# A minibinder on the strands of a Vibrio GTP-binding protein

The binder covered a surface of β-strands and adjoining loops on its target, a GTP-binding protein from Vibrio. Hydrophobic side chains lay there among arginine and lysine, which offer both a charged tip and a nonpolar stem. The effects of sequence changes were inferred from predicted complexes, so structures and outcomes alike were computed, not measured.

Target sequence: MIKDDRPFHPMRLWEACHQHLTKGVFRSKGFFWFPTRDDVSLLWSQANGNVGLEVTGFWRASVIEDESQNFTIEHKQRLQDKIDSVESRFGDRRCRLTVIGQENEVDNFIDALQACFLNEQELKQWRNGASFEDPWPNKATKLKQHLCY

Starting binder, 84 residues: QEDGLELSEAEFKALLKIIEDGDEEQLAVLVQFYSDFMEFFDSEDDYRLMLALYERVKSEENKEKMQSVIESFRKNGGFPGYSL

In silico complex, binder last:
Amino acid sequence: MIKDDRPFHPMRLWEACHQHLTKGVFRSKGFFWFPTRDDVSLLWSQANGNVGLEVTGFWRASVIEDESQNFTIEHKQRLQDKIDSVESRFGDRRCRLTVIGQENEVDNFIDALQACFLNEQELKQWRNGASFEDPWPNKATKLKQHLCY
Amino acid sequence: QEDGLELSEAEFKALLKIIEDGDEEQLAVLVQFYSDFMEFFDSEDDYRLMLALYERVKSEENKEKMQSVIESFRKNGGFPGYSL
Repeated sequence: MIKDDRPFHPMRLWEACHQHLTKGVFRSKGFFWFPTRDDVSLLWSQANGNVGLEVTGFWRASVIEDESQNFTIEHKQRLQDKIDSVESRFGDRRCRLTVIGQENEVDNFIDALQACFLNEQELKQWRNGASFEDPWPNKATKLKQHLCY
Repeated sequence: QEDGLELSEAEFKALLKIIEDGDEEQLAVLVQFYSDFMEFFDSEDDYRLMLALYERVKSEENKEKMQSVIESFRKNGGFPGYSL
């Protein structure tokens, strides 16, 4: 189980999948985010050496910051309460992934994934407006919208 | 229409062997995996693994979790018996 509030570096994650996703890594699933797509939660689905990406929804932290929304004070408070219930430096943004497979190959892949999180220097660069190359498909094959009222 | 995230035959057999021979910790990891992501499974191979896991788990908690997972799979238009 991987749990971290940080986003993945998009290019580094792309490379790690090509270099470290071995046949003994049977399945993985999880939720995560990229600094280049910091408004949405992404679903990670992996099997048979293939990885799929789907948008599963918007982070509440992104929704509350959207100036085009005309939220009432009560609605903003409900969103903020839900954001505050999550332990994260990035609003409610966080990553959670589970990897299933052969123990040594799973451990190696988990180590590779953990190395893909932005480090402190990269986080500072991102806050200062640095761009990151993002090779991942921009429109996933399936978009799921889960209503949260 | 897209079936690109299916298990290989070798991966399916390896997971089934873990379910058949695994200890309580290994089974609990698989129960948690299917429980955490239950809305996001749609393959027949996953359904077969869910059924095998249900037969193997001993604790009432894990049986209830797997029953919920299997019911979720069936409700989402998976197997058995309903297809569009």

The binder's first helix set Glu11, Ala14 and Leu15 against target Phe26. Its second helix and the following loop gathered Phe33, Phe37, Phe40 and Phe41 around target Lys29, while binder Asp36 and Asp46 formed salt bridges with target Arg96 and Arg27, respectively. This design served as the first lead.

## Trial 1. Positions 15, 37 and 41

Set against the current lead, the variant with leucine 15 to isoleucine, phenylalanine 37 to leucine and phenylalanine 41 to tyrosine proved inferior in predicted binding. Binder Leu15 had rested on target Phe26, Phe37 on target Lys29, Gly30 and Phe31, and Phe41 on target Lys29. The variant could not be placed reliably, so its contacts offered no explanation.

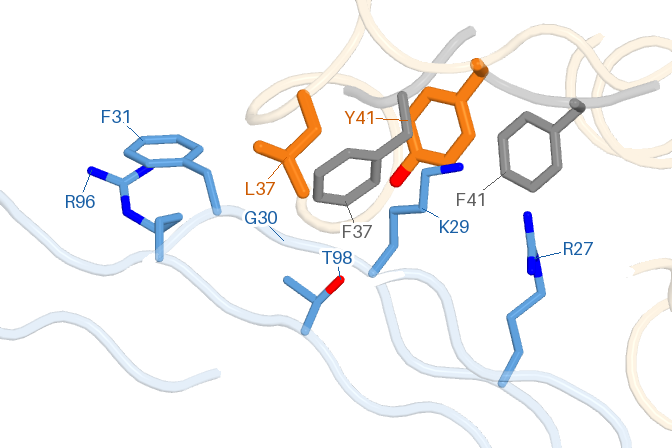
Phenylalanine 37 to leucine and phenylalanine 41 to tyrosine, old side chains gray and new orange, with target residues including Lys29 and Phe31 in blue. These views use one predicted model apiece and draw its polar contacts as dashes; some don't hold up in repeat predictions, and the text doesn't count them.

## Trial 2. Positions 37 and 40

Given phenylalanine 37 to asparagine and phenylalanine 40 to glutamine, predicted binding dropped. Both amides still met target Lys29, but neither reached target Phe31, and binder position 40 lost its backbone hydrogen bond to the lysine. Removing two neighbouring rings may have cost more than was recovered elsewhere, including a new hydrogen bond from binder Asp36 to target Thr98.

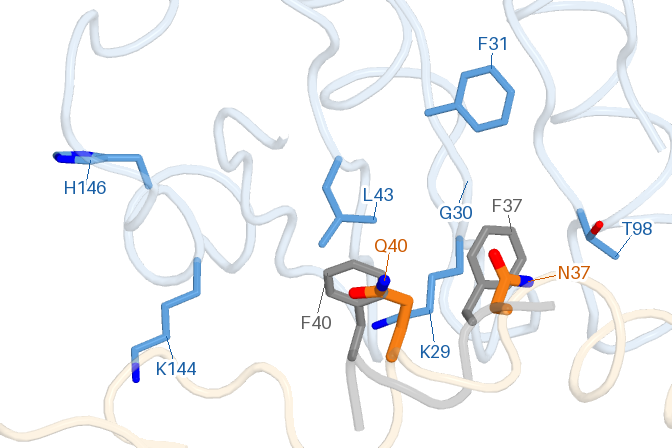
Phenylalanine 37 to asparagine and phenylalanine 40 to glutamine, with target Lys29, Phe31 and Leu43.

## Trial 3. Positions 2, 37 and 41

The variant combining glutamate 2 to arginine, phenylalanine 37 to methionine and phenylalanine 41 to tyrosine was expected to lose affinity. Binder Glu2 had lacked a steady partner, whereas both rings had leaned on target Lys29. No dependable arrangement emerged. Binder Tyr41 had also appeared in trial 1, but neither trial isolated it.

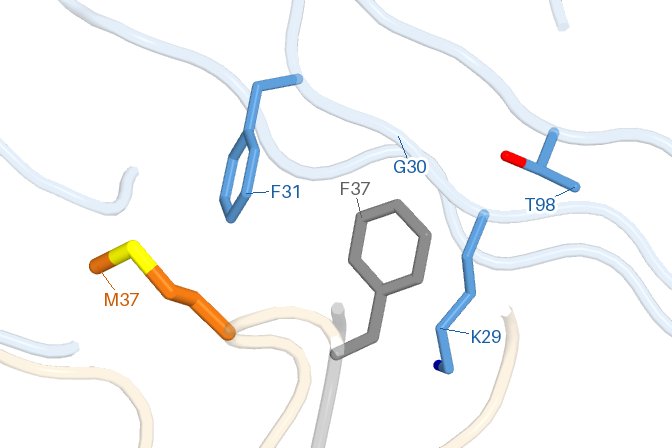
Phenylalanine 37 to methionine, overlaid on the lead's pose, with target Lys29, Gly30 and Phe31.

## Trial 4. Positions 4, 15 and 39

As modelled, glycine 4 to alanine, leucine 15 to tyrosine and glutamate 39 to tyrosine made binding weaker. Binder Ala4 lost the backbone hydrogen bond to target Asn50, and Tyr15 lay against target Arg27 and Ile100 instead of Phe26. Binder position 39 had no steady contact in either form. The missing bond or a poor fit of the larger ring could have been responsible.

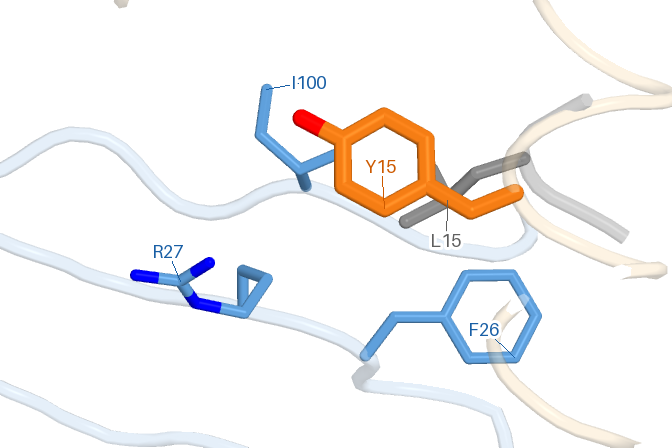
Leucine 15 to tyrosine, with target Phe26, Arg27 and Ile100.

## Trial 5. Positions 8 and 33

Compared with the current lead, serine 8 to methionine with phenylalanine 33 to leucine gave far inferior predicted binding. Binder Ser8 had only grazed target Asn48, but Phe33 had spanned target Arg27, Lys29, Thr98 and Ile100. Leucine plausibly could not bridge those strands as a broad ring did, although the variant's placement was too uncertain to show this.

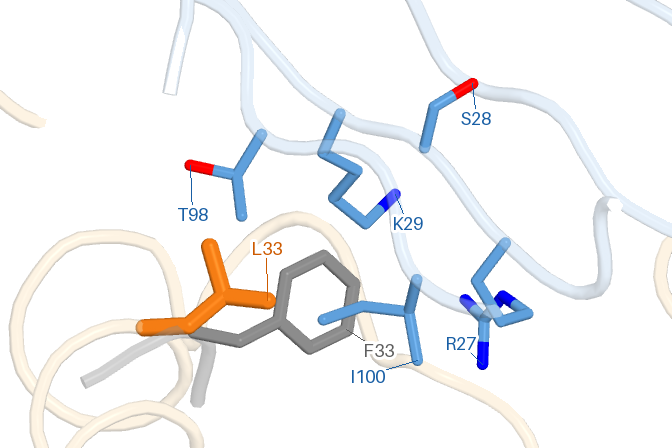
Phenylalanine 33 to leucine, overlaid on the lead's pose, with target Arg27, Lys29, Thr98 and Ile100.

## Trial 6. Positions 2 and 4

With glutamate 2 to aspartate and glycine 4 to aspartate, computed binding stayed about level. The binder shifted and its Leu5 left target Asn50, yet Asp4 preserved the backbone hydrogen bond to that residue. The bond evidently did not require glycine. Binder position 2 remained without a steady partner, and the current lead was retained.

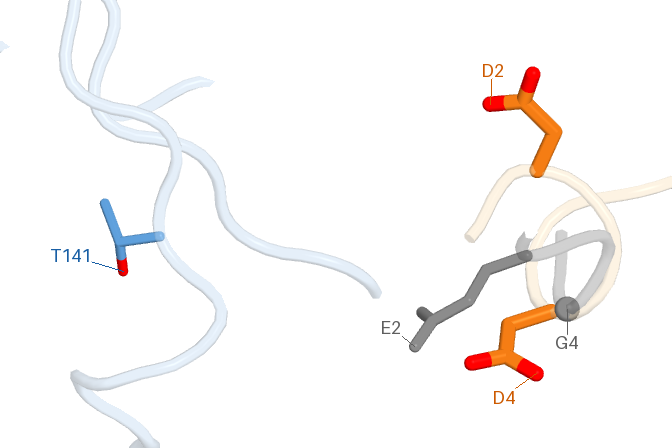
Glutamate 2 to aspartate and glycine 4 to aspartate, with target Thr141.

## Trial 7. Positions 11, 30 and 41

A variant bearing glutamate 11 to histidine, leucine 30 to glutamate and phenylalanine 41 to histidine was predicted to lose much affinity. Binder Glu11 had hydrogen-bonded to the backbone of target Asn48, Leu30 had covered target Ile100, and Phe41 had met target Lys29. Putting a charge against isoleucine is generally costly, but with several sites changed and no trustworthy complex, the cause stayed open.

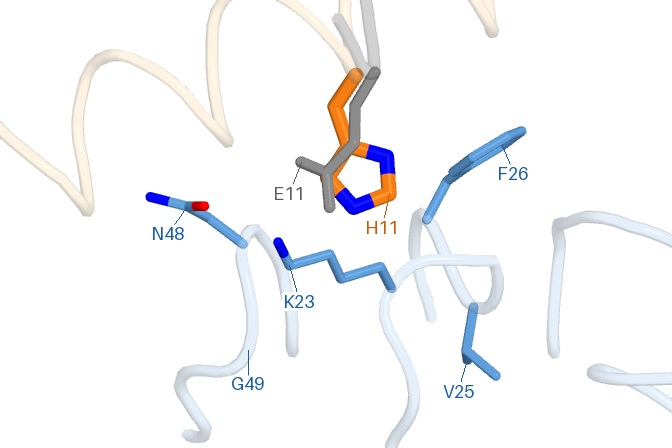
Glutamate 11 to histidine, overlaid on the lead's pose, with target Phe26 and Asn48.

## Trial 8. Positions 32 and 33

On this prediction, glutamine 32 to glutamate and phenylalanine 33 to valine made binding far weaker. Binder Gln32 had merely brushed target Arg96, so suspicion again fell on the loss of the Phe33 ring. Valine is short and branches close to the backbone, which limits its reach and suits helices poorly. The variant found no convincing position in which to check that inference.

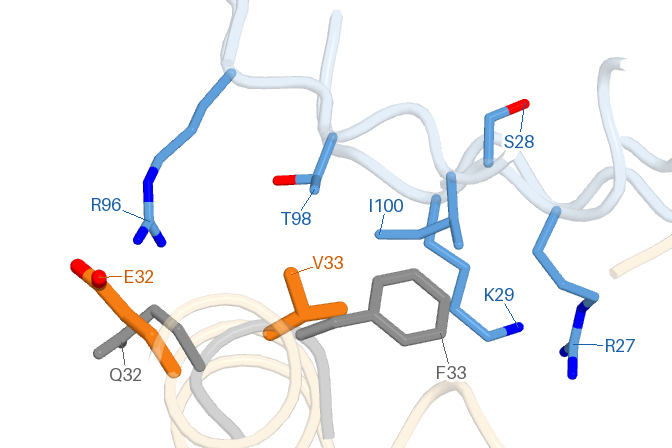
Glutamine 32 to glutamate and phenylalanine 33 to valine, overlaid on the lead's pose, with target Arg27, Lys29, Arg96 and Ile100.

## Trial 9. Positions 5 and 37

Beside the current lead, the variant with leucine 5 to isoleucine and phenylalanine 37 to alanine was far inferior in modelled binding. Binder Leu5 had lain across target Ser45 and Asn50 to Gly52, and Phe37 along target Lys29 to Phe31. Disturbing both patches at once may have been too much, but the new contacts could not be established.

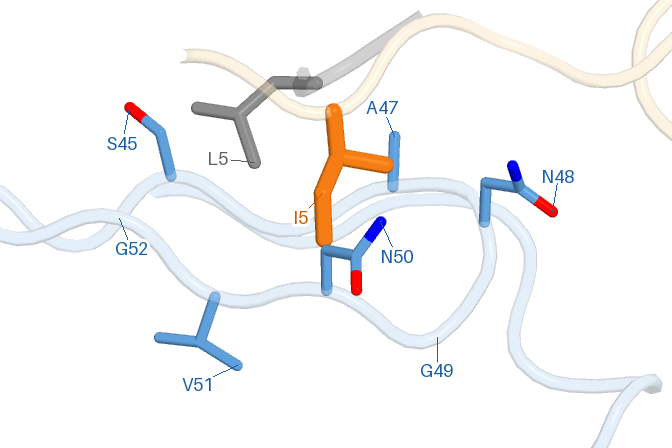
Leucine 5 to isoleucine, overlaid on the lead's pose, with target Ser45, Asn50, Val51 and Gly52.

## Trial 10. Positions 11 and 40

After glutamate 11 to glycine and phenylalanine 40 to glutamate, predicted binding fell steeply. Glycine removed the side chain that had met target Phe26 and Asn48, while glutamate put a charge where a ring had covered target Phe31 and Leu43. Either was a plausible penalty, and the geometry of the complex was left unresolved.

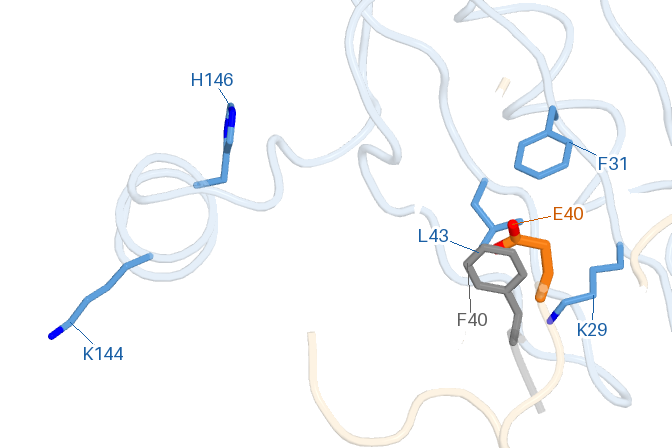
Phenylalanine 40 to glutamate, with target Lys29, Phe31 and Leu43.

## Trial 11. Positions 3, 5 and 14

The variant with aspartate 3 to tyrosine, leucine 5 to proline and alanine 14 to glycine was predicted to gain greatly in affinity. Where binder Asp3 had made no steady contact, Tyr3 lay against target Leu43 and Glu54 and formed backbone hydrogen bonds with target Lys29 and Ser45. Binder Pro5 sat on target Ala47 and Asn50, while Gly14 scarcely reached target Phe26.

The binder shifted, giving up the bond from its Gly4 to target Asn50 but bringing Leu15 onto target Ile100 and Ile18 onto target Phe26. Proline may have stiffened the loop, and glycine may have let the helix resettle, though their shares could not be separated. All three replacements entered the current lead.

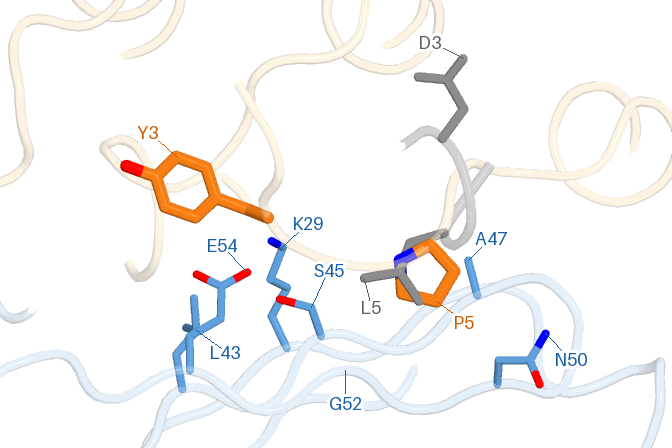
Aspartate 3 to tyrosine and leucine 5 to proline, with target Lys29, Leu43, Ser45, Ala47, Asn50 and Glu54.

## Trial 12. Positions 5, 33 and 79

As computed, proline 5 to serine, phenylalanine 33 to tyrosine and phenylalanine 79 to tyrosine made binding much weaker. Binder Ser5 exchanged packing on target Ala47 and Asn50 for a backbone hydrogen bond to target Arg27. Binder Tyr33 lost target Arg27 and Ser28, while position 79 remained unengaged. A looser loop or a poorly accommodated hydroxyl at position 33 could explain the decline.

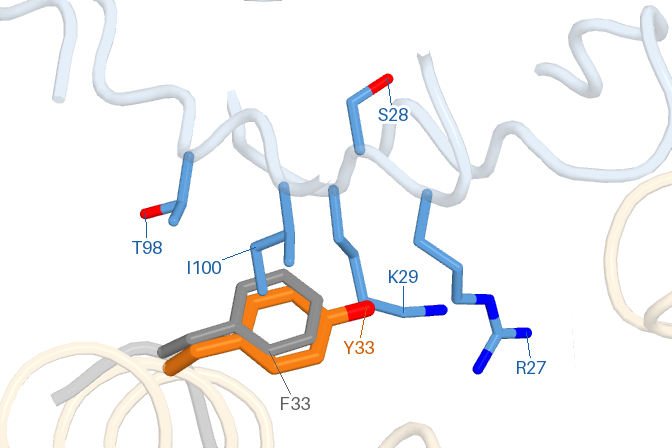
Phenylalanine 33 to tyrosine, with target Arg27, Ser28, Lys29, Thr98 and Ile100.

## Trial 13. Positions 41 and 84

Against the current lead, phenylalanine 41 to glutamine with leucine 84 to glutamate proved far inferior in predicted binding. Binder Gln41 no longer held target Lys29, and position 84 had no steady contact before or after. Elsewhere, binder Tyr3 left target Glu54 and Pro5 gained target Gln46. Losing the ring beside the lysine was the likelier cause, although an indirect effect of binder Glu84 remained possible.

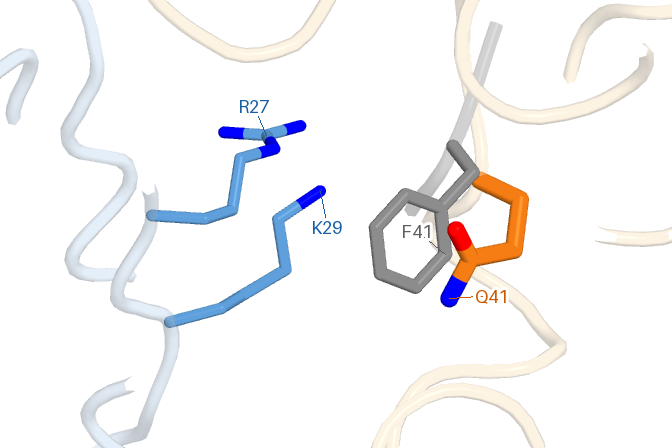
Phenylalanine 41 to glutamine, with target Arg27 and Lys29.

## Trial 14. Positions 15 and 37

Given leucine 15 to isoleucine and phenylalanine 37 to asparagine, predicted binding rose, and both replacements were carried forward. Binder Ile15 kept target Phe26 and Ile100, whereas Asn37 retained only target Lys29. Binder Pro5 gained target Ser45 and Gln32 gained target Met1, but Phe40 lost target Phe31.

These exchanges did not clearly explain the gain. Each replacement had earlier appeared in a losing combination, so a group's failure had been a poor guide to its members.

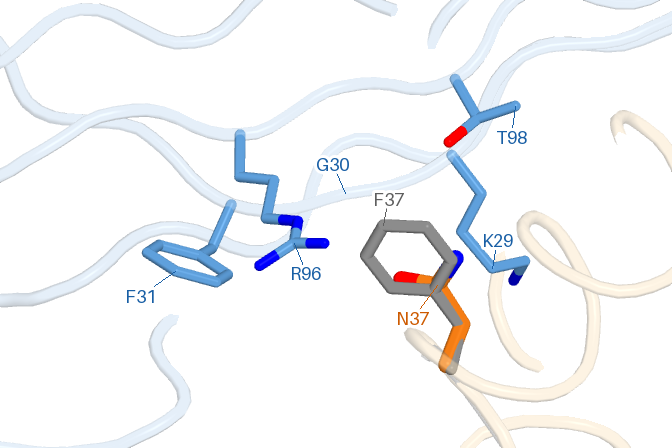
Phenylalanine 37 to asparagine, with target Lys29, Gly30 and Phe31.

## Trial 15. Positions 2 and 40

The variant with glutamate 2 to proline and phenylalanine 40 to tyrosine was expected to gain affinity, and it became the current lead. Binder Pro2, like the glutamate, only skimmed target Glu54. Binder Tyr40 kept the backbone hydrogen bond to target Lys29 and the packing on target Leu43 and Thr56, and recovered target Phe31. Binder Asp36 also settled against target Arg96. An aromatic ring seemed to suit this largely nonpolar patch, though proline may have contributed by restraining the chain's end.

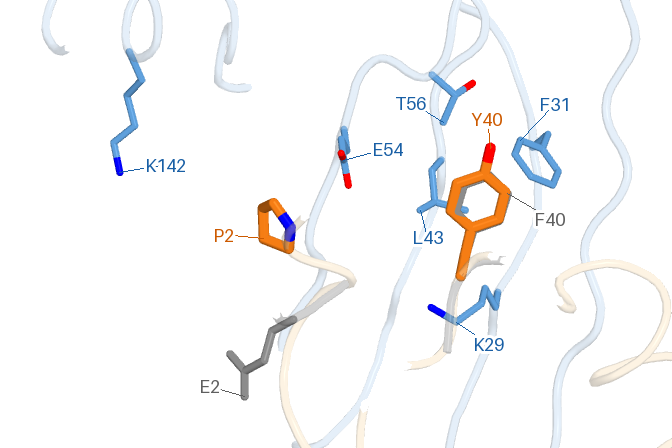
Glutamate 2 to proline and phenylalanine 40 to tyrosine, with target Lys29, Phe31, Leu43, Glu54 and Thr56.

## Trial 16. Positions 3 and 7

On this prediction, tyrosine 3 to tryptophan and leucine 7 to tryptophan made binding weaker. Binder Trp3 lay on target Leu43 and Glu54 but lacked the backbone hydrogen bonds to target Lys29 and Ser45. Binder Trp7 kept target Arg27 and added Ala47, while Gln32 and Tyr40 parted from target Met1 and Phe31, respectively. The added bulk apparently did not repay the lost interactions.

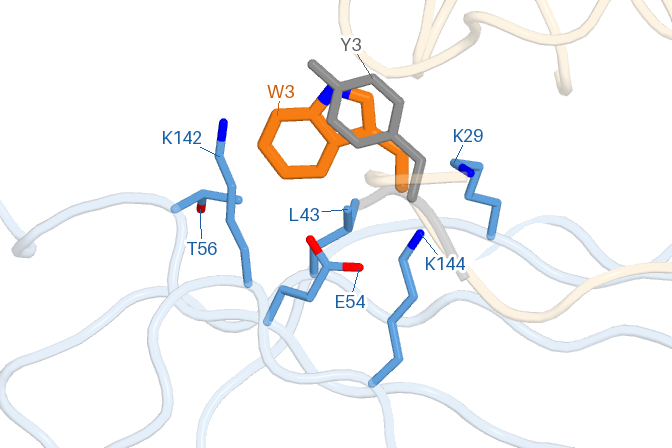
Tyrosine 3 to tryptophan, with target Lys29, Leu43 and Glu54.

## Trial 17. Positions 11 and 33

Relative to the current lead, glutamate 11 to leucine with phenylalanine 33 to leucine gave far inferior computed binding. A leucine side chain could neither reproduce the hydrogen bond from binder Glu11 to target Asn48 nor offer the flat face that binder Phe33 had laid across the strands. This reading agreed with earlier trials, but no reliable complex was available to confirm it.

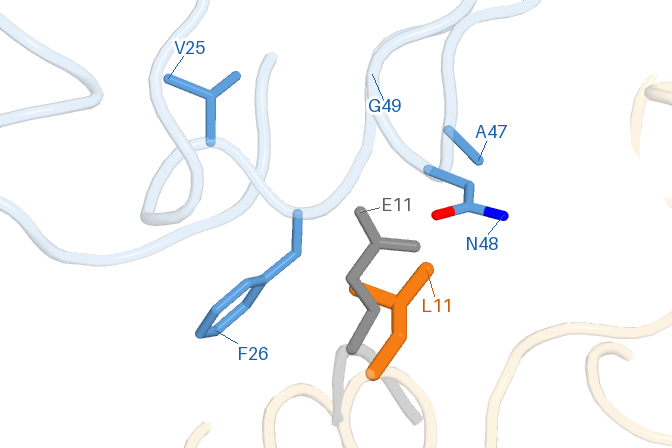
Glutamate 11 to leucine, overlaid on the lead's pose, with target Phe26 and Asn48.

## Trial 18. Positions 32 and 36

With glutamine 32 to tryptophan and aspartate 36 to glutamate, predicted binding dropped. Binder Trp32 kept target Met1 and added Thr98, but Glu36 lost the salt bridge to target Arg96, and Tyr40 left target Phe31. Conserving the charge had not conserved the ion pair, perhaps because the longer acid or the nearby indole altered its geometry.

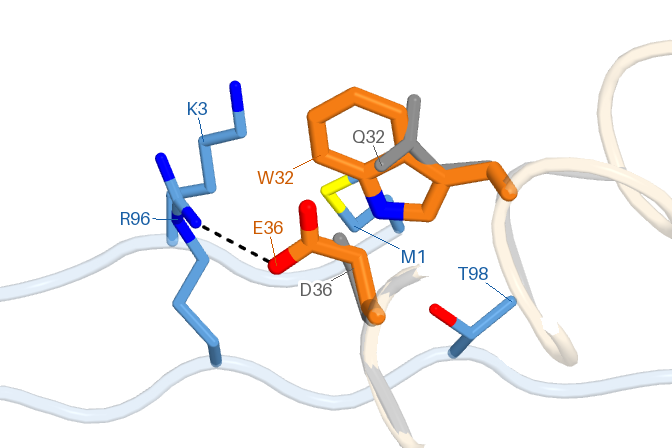
Glutamine 32 to tryptophan and aspartate 36 to glutamate, with target Met1, Arg96 and Thr98.

## The final design and what the target favored

The best design came from trial 15 and far surpassed the start in predicted binding, with a confidently modelled interface. It carried Tyr3, Pro5 and Gly14 from trial 11, Ile15 and Asn37 from trial 14, and Pro2 and Tyr40 from trial 15.

Final sequence: QPYGPELSEAEFKGILKIIEDGDEEQLAVLVQFYSDNMEYFDSEDDYRLMLALYERVKSEENKEKMQSVIESFRKNGGFPGYSL

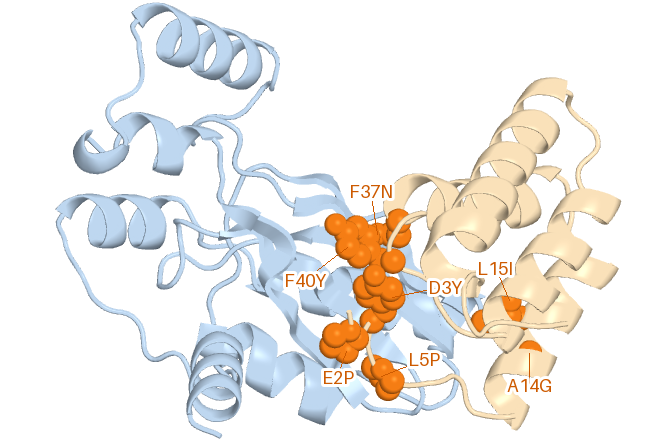
The whole final complex, with the target pale blue, the binder pale orange and side chains that differ from the start as orange spheres.

Because replacements always came in groups, preferences at single positions remained inferences. At the centre, the predictions favored aromatic side chains around target Lys29: binder Phe33 bridging to target Thr98 and Ile100, Phe41 beside target Arg27, and tyrosine or phenylalanine at position 40 over target Leu43. Binder position 37 could do without its ring, accepting asparagine alongside Ile15.

Around this centre they favored aliphatic residues at binder positions 15, 18 and 30, facing the patch formed by target Phe26 and Ile100. Polar anchors came from binder Glu11 at the backbone of target Asn48 and Asp36 at target Arg96; binder Asp46 paired with target Arg27 but was never varied. In the binder's opening loop, they favored Tyr3, with backbone bonds to target Lys29 and Ser45, and a compact Pro5 against target Ala47 and Asn50.

The predictions disfavored every combination that replaced binder Glu11, Phe33 or Phe41, even when tyrosine stood in for phenylalanine. They also weighed against those that put glutamine or glutamate at position 40, charged position 30, lengthened Asp36, or added tryptophan bulk at the expense of established polar bonds.